# Side-chain swaps in a minibinder against a major head protein

The target is the major head protein from Lactobacillales.

Target sequence: MMTDRSKQMLRVYDKAGAKLAEGAQGTKDVQIPESNLKPDTTYNDGDFQVTYVEGTNESDKANVPGFKTAPATIAVAGVTMSQKTASMTVGATKQVTGNVNPENATDKLVTYVSSDEAVAKVAADGTITAVAPGTADITATTHDGGFSDKTTVTVTA

Starting binder: MKIEKKEFEKGKGEYIFKNKDDEEVRVNYNKDNKEAYIENILDGGPKVRIEFGKDDSDEEDIIEALEETFEILEENGYKLEEIKR

The predicted pose of the binder on its target:
Amino acid sequence: MMTDRSKQMLRVYDKAGAKLAEGAQGTKDVQIPESNLKPDTTYNDGDFQVTYVEGTNESDKANVPGFKTAPATIAVAGVTMSQKTASMTVGATKQVTGNVNPENATDKLVTYVSSDEAVAKVAADGTITAVAPGTADITATTHDGGFSDKTTVTVTA
Amino acid sequence: MKIEKKEFEKGKGEYIFKNKDDEEVRVNYNKDNKEAYIENILDGGPKVRIEFGKDDSDEEDIIEALEETFEILEENGYKLEEIKR
Repeated sequence: MMTDRSKQMLRVYDKAGAKLAEGAQGTKDVQIPESNLKPDTTYNDGDFQVTYVEGTNESDKANVPGFKTAPATIAVAGVTMSQKTASMTVGATKQVTGNVNPENATDKLVTYVSSDEAVAKVAADGTITAVAPGTADITATTHDGGFSDKTTVTVTA
Repeated sequence: MKIEKKEFEKGKGEYIFKNKDDEEVRVNYNKDNKEAYIENILDGGPKVRIEFGKDDSDEEDIIEALEETFEILEENGYKLEEIKR
């Protein structure tokens, strides 16, 4: 269909007939505002409807197809290391865990870094290996938000 | 036709559904942009964008919403006709 819609816009309504949004004139696009959508929610055909508008002329309403919204994301607010200090002898291993807060955060990925790998190394799963006498900090950092906390490791012979 | 989670590992797709009256609905997914939206295509008609998997949504949550949206479309008489990449 080659209809000139340069003077038309789209309008979207909820099921009760309340106008939610309008698209820009000359576009075929309208977005249902995020504030009008609940997370993790099933919407049925016709829960939203759309019209074409040109000046004071408005088409009949057409149903928007049903869909499902994704769950809301829960942001990381912090990380707490399973212990603040560790005393280890050369050759020992110990696992520490960066516990993401809140516990139900959507992105709980944590990375671990040692301040001195000559003293203590850390694996991706938080396992510390004591290498040589000295001190090193093992820092957990959250992927979401970059929050960090650390365990201070003291290695003795 | 049943779409499995491993289909989404391909990273993007336009999923074209049709009903018995030859009406089209297209569902779009792009992993790189974290975009998922639905378009109603009737006679070259309006695109109503419903971004149900963008922003800070987890990729796995987006995929689950897509799978449920596909089930809703099938329940409403739409069948998957084509996947474009």

Every structure and change in binding described here is predicted, and none is measured.

## Strand 4 and helix 2

What does D55P/D56S/D61E do around the binder's loop between strand 4 and helix 2? It ties by the score, so the starting design remains the incumbent, the best design so far. Binder positions 55 and 56 make little or no contact, and E61 rests on target P71 as D61 does. Elsewhere, binder K54 gains contact with target E34, while G44 loses a backbone hydrogen bond to target K28.

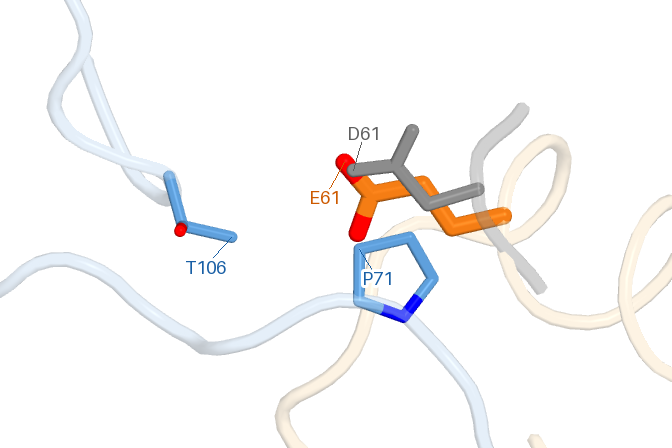
D61E beside target P71 and T106, with the old side chain gray, the new one orange and target residues blue. The close-ups each come from a single predicted structure, whose polar contacts are dashed; the text goes by what most predictions agree on, which may be fewer bonds.

How does N40S/I50L/A65G fare? It is far inferior by the score. In the incumbent, N40 touches target P65, I50 sits against target I32 and F67, and A65 meets target A70. The variant cannot be placed reliably on the target, so lost packing is only a possible cause.

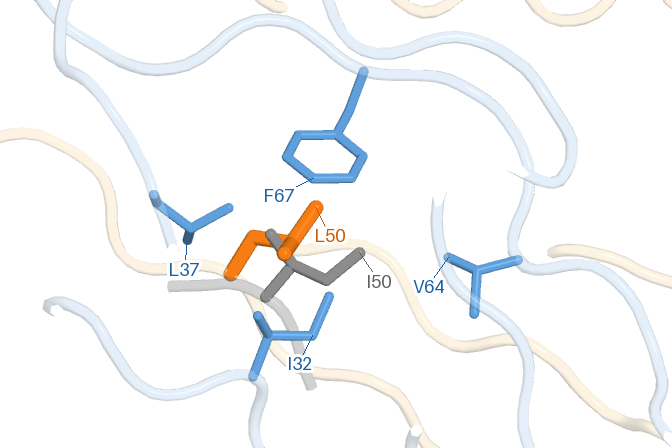
I50L among target I32, L37, V64 and F67.

What follows from T69E alone, in helix 2? The swap is expected to reduce affinity. Binder T69 lies against target F67 and hydrogen-bonds to the backbone of target K68. No dependable pose emerges for the variant, but a longer, charged side chain plausibly suits this aromatic neighbor poorly.

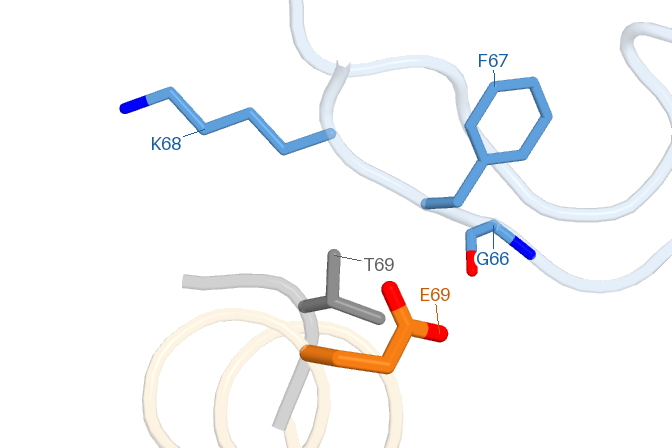
T69E beside target G66, F67 and K68.

And N40Y/E51L/T69H? This variant is inferior by the score, and its placement is uncertain. It replaces T69 again, along with N40 on target P65 and E51, which only grazes target Q31. The single swap above makes the lost threonine a suspect, though these three changes cannot be separated.

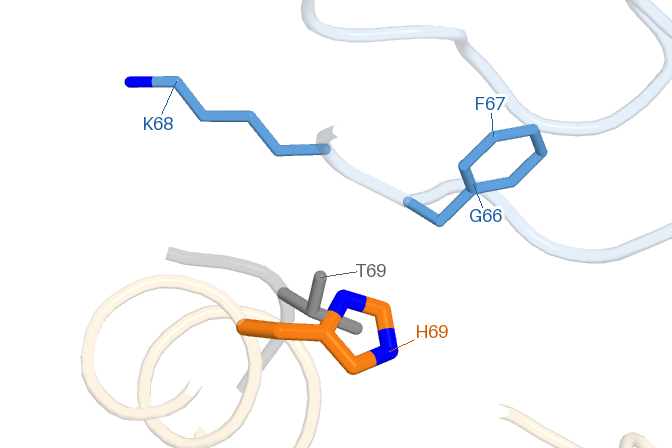
T69H with target G66, F67 and K68.

Where does E51Q/A65R/E68Q land? Affinity is expected to fall. Arginine may crowd the spot where binder A65 meets target A70, and glutamine cannot keep the salt bridge from binder E68 to target K68. Without a trustworthy pose, both explanations are tentative.

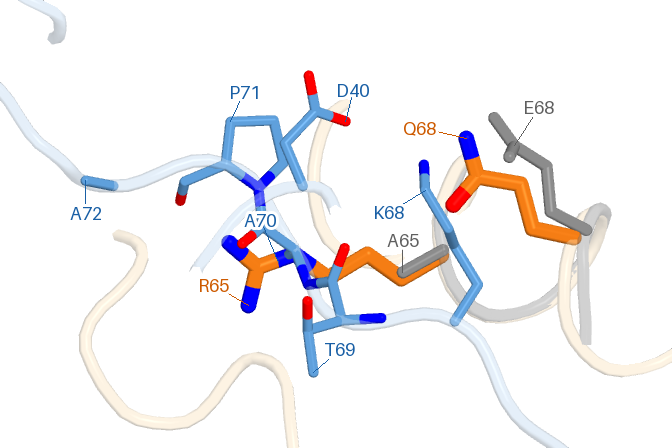
A65R/E68Q laid onto the earlier design's pose, near target K68, T69, A70 and P71.

## Strands 3 and 4

What is the effect of P46W/D55S/I72L? The variant is superior by the score and becomes the incumbent. At the start of strand 4, P46 touches target L10 and Y52; tryptophan keeps both and reaches target R5, Q8, M9 and G26 through K28. Binder L42 gains packing on target L10 and V50, and D43 pairs with target R5, although G44 loses its hydrogen bond.

Binder S55 makes no lasting contact, and L72 keeps target T42 and F67 while leaving G66 and K68. Broader coverage around position 46 is a likely contributor, but no swap is isolated.

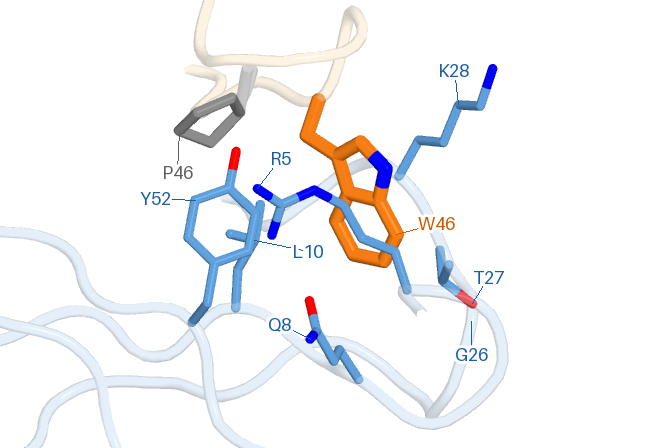
P46W among target R5, Q8, L10, K28 and Y52.

How does N40Y/E51V/S57R compare? It is expected to enhance affinity, and all three swaps carry forward. On strand 3, Y40 covers target V64 as well as P65. Valine at 51 gives up packing on target Q31 but removes a negative charge near target E34, and loop residue R57 brushes target D107 and D144. Added packing and relieved repulsion may both help. Evidently N40Y can belong to a favorable set despite its earlier showing.

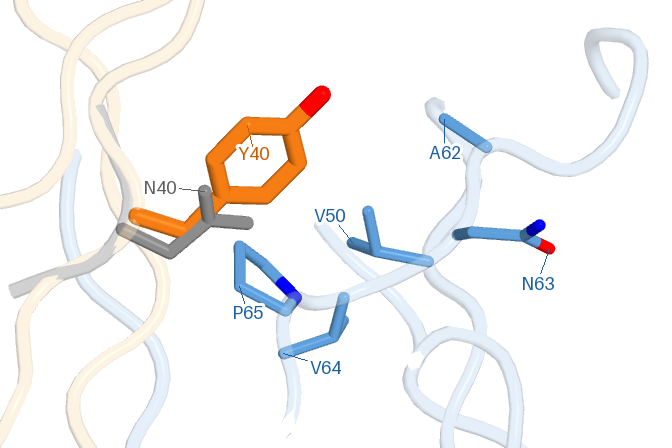
N40Y near target V50, N63, V64 and P65.

What comes of L42I/K47E/I50L? A large reduction in affinity is expected. Binder L42 lies on target L10, V50 and Y52, whereas isoleucine touches target A62 instead. Binder E47 forms a salt bridge with target K28, but the backbone hydrogen bonds from position 47 to target K28 and V30 disappear. Binder L50 keeps target I32 and trades F67 for V30 and V64. The new contacts apparently cannot repay disturbed strand pairing and packing.

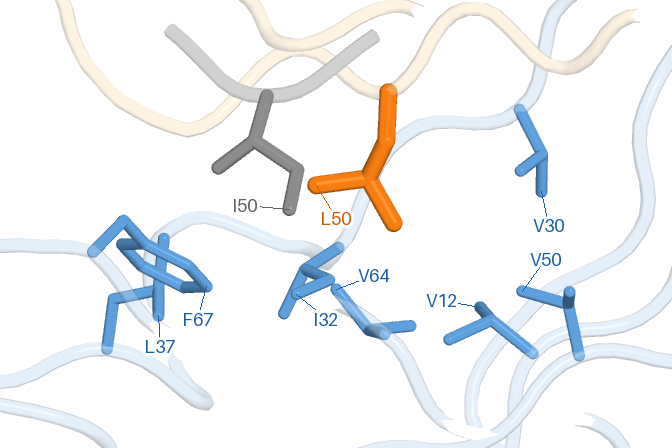
I50L among target V30, I32, V64 and F67.

What about W46K/R57M/T69E? By the score it is far inferior. Binder K46 retains only target L10, M57 meets target A70, and E69 keeps the bond to the target K68 backbone but leaves F67. The binder shifts, and its V25, I38 and L42 lose packing. T69E is unfavorable alone in the starting design and may contribute here.

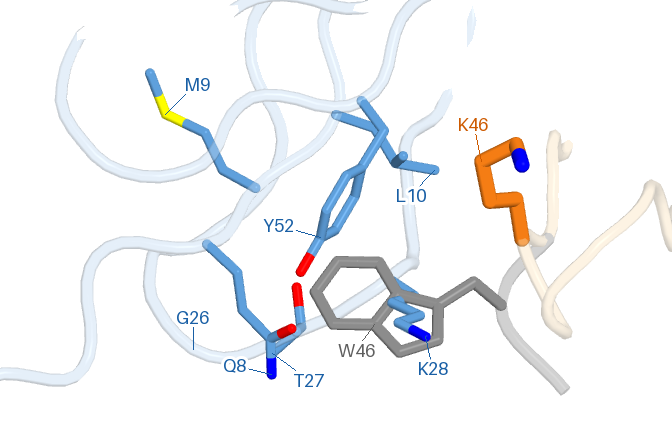
W46K near target Q8, M9, L10, K28 and Y52.

## Along the paired strand

What does K54R do at the far end of strand 4? It is expected to enhance affinity and joins the incumbent. Lysine merely rests against target E34, while arginine forms a salt bridge with it. This single swap earns the credit. Since the charge is unchanged, arginine's reach and broad hydrogen-bonding group probably make the difference.

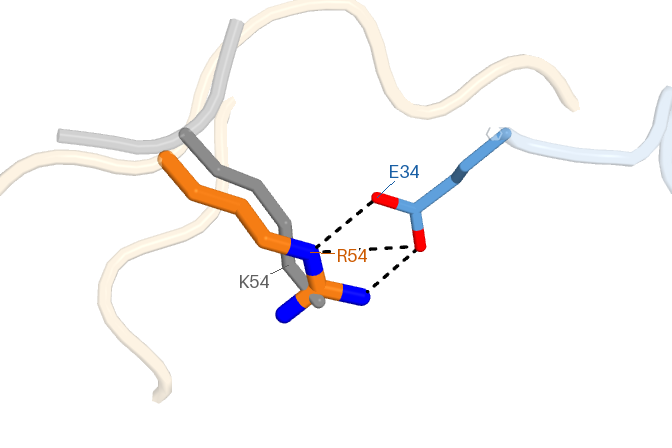
K54R beside target E34.

How does Y40T/K47H/V48T turn out? It is inferior by the score, by a wide margin. Binder T40 loses target V64, and H47 touches target K28 without the backbone pairing. Binder V48 packs against target V30, I32 and V50, but threonine keeps only V50. Its hydroxyl may be unwelcome in this hydrophobic patch, though all three positions lose contacts.

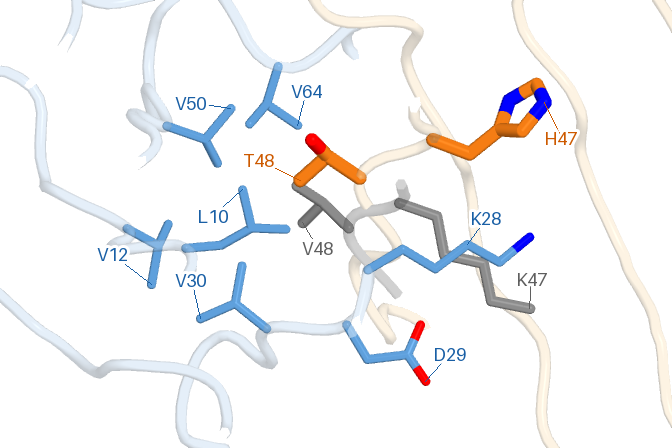
K47H/V48T with target K28, D29, V30 and V50.

What happens with W46K/R49K/R54H? Predicted affinity is about unchanged, and the incumbent stays. Here K46 hydrogen-bonds to the backbone of target R5, Q8 and T27 while lying against R5, L10 and K28. Binder K49 preserves backbone pairing with target V30 and I32, and H54 replaces the salt bridge to target E34 with a hydrogen bond. Polar contacts seem able to compensate for tryptophan's surface, so W46K need not explain the earlier large loss.

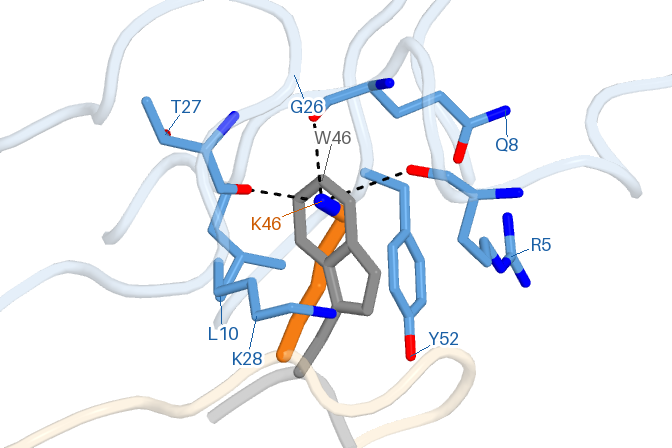
W46K among target R5, Q8, L10, T27 and K28.

Where does W46S/V51N/R54D stand? The score places it as inferior. Serine hydrogen-bonds to target Y52 and touches K28 but abandons the rest of tryptophan's patch. Binder N51 bonds to target Q31 as R49 loses it. Binder D54 has no stable partner, plausibly because aspartate is short and shares the charge of target E34.

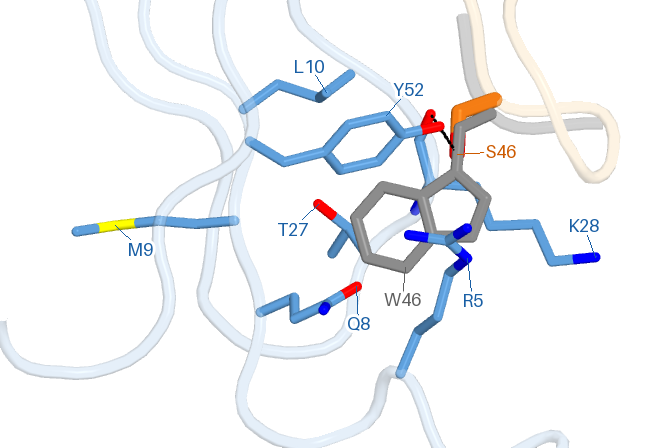
W46S near target R5, L10, K28 and Y52.

## Around target F67 and the strand edge

What results from V51Y/L72Y/L73N? Affinity is expected to drop sharply. Binder Y51 adds target Q31, Y72 exchanges target T42 for K68 while keeping F67, and N73 loses leucine's faint contact with target P65 and G66. Binder F52 also loses its packing on target T69 and its backbone bond with target A70. The added bulk may unseat this end of the strand.

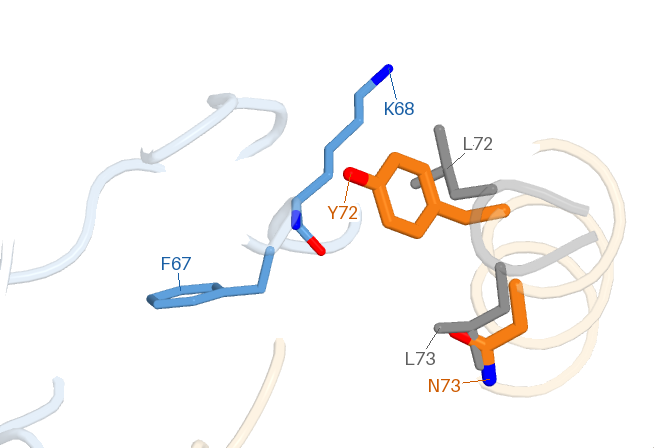
L72Y/L73N near target F67 and K68, with the old binder laid onto the new pose.

How does I38M/W46M/R49H perform? It is superior by the score and replaces the incumbent. On strand 3, M38 keeps target F67 and adds P65. Binder M46 covers tryptophan's patch except target G26 and T27, and H49 keeps the backbone pairing while losing a hydrogen bond to target Q31. Binder F52 gains target F67 and K68. Fuller packing around target F67 may explain the gain, which belongs to the swaps jointly.

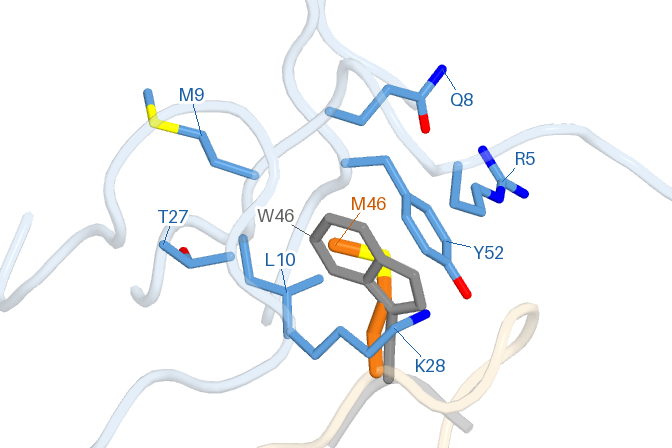
W46M among target R5, Q8, M9, L10, K28 and Y52.

## The whole interface

This incumbent is the best design overall and is far superior to the start by the score. It carries I38M/N40Y/P46M/R49H/E51V/K54R/D55S/S57R/I72L, and its interface is predicted with confidence.

Final binder: MKIEKKEFEKGKGEYIFKNKDDEEVRVNYNKDNKEAYMEYILDGGMKVHIVFGRSDRDEEDIIEALEETFELLEENGYKLEEIKR

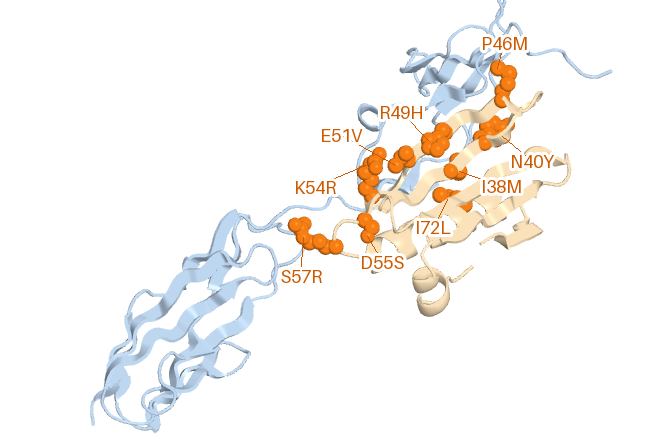
The final complex, with the target pale blue, the binder pale orange and side chains that differ from the start as orange spheres.

The predictions favor a binder strand whose backbone pairs at positions 47, 49 and 52 with target K28, V30, I32 and A70. Hydrophobic side chains surround that pairing: V48 and I50 on target I32, L42 on target L10, V50 and Y52, Y40 on target V64 and P65, and M38, F52 and L72 on target F67. Binder position 46 appears to suit a long side chain, such as methionine, tryptophan or, in one setting, lysine.

At the edges, the models favor complementary charge: R54 with target E34 and a neutral residue at binder position 51. The final design also pairs D43 with target R5, R57 with target D144 and E68 with target K68, though none of these is tested alone. On helix 2, it retains the compact A65 and T69.

The predictions disfavor glutamate at binder position 69. From combined swaps, they also caution against leucine at 50, threonine at 48, an acid at 54, tyrosine at 72 and any change that costs the strand its backbone hydrogen bonds.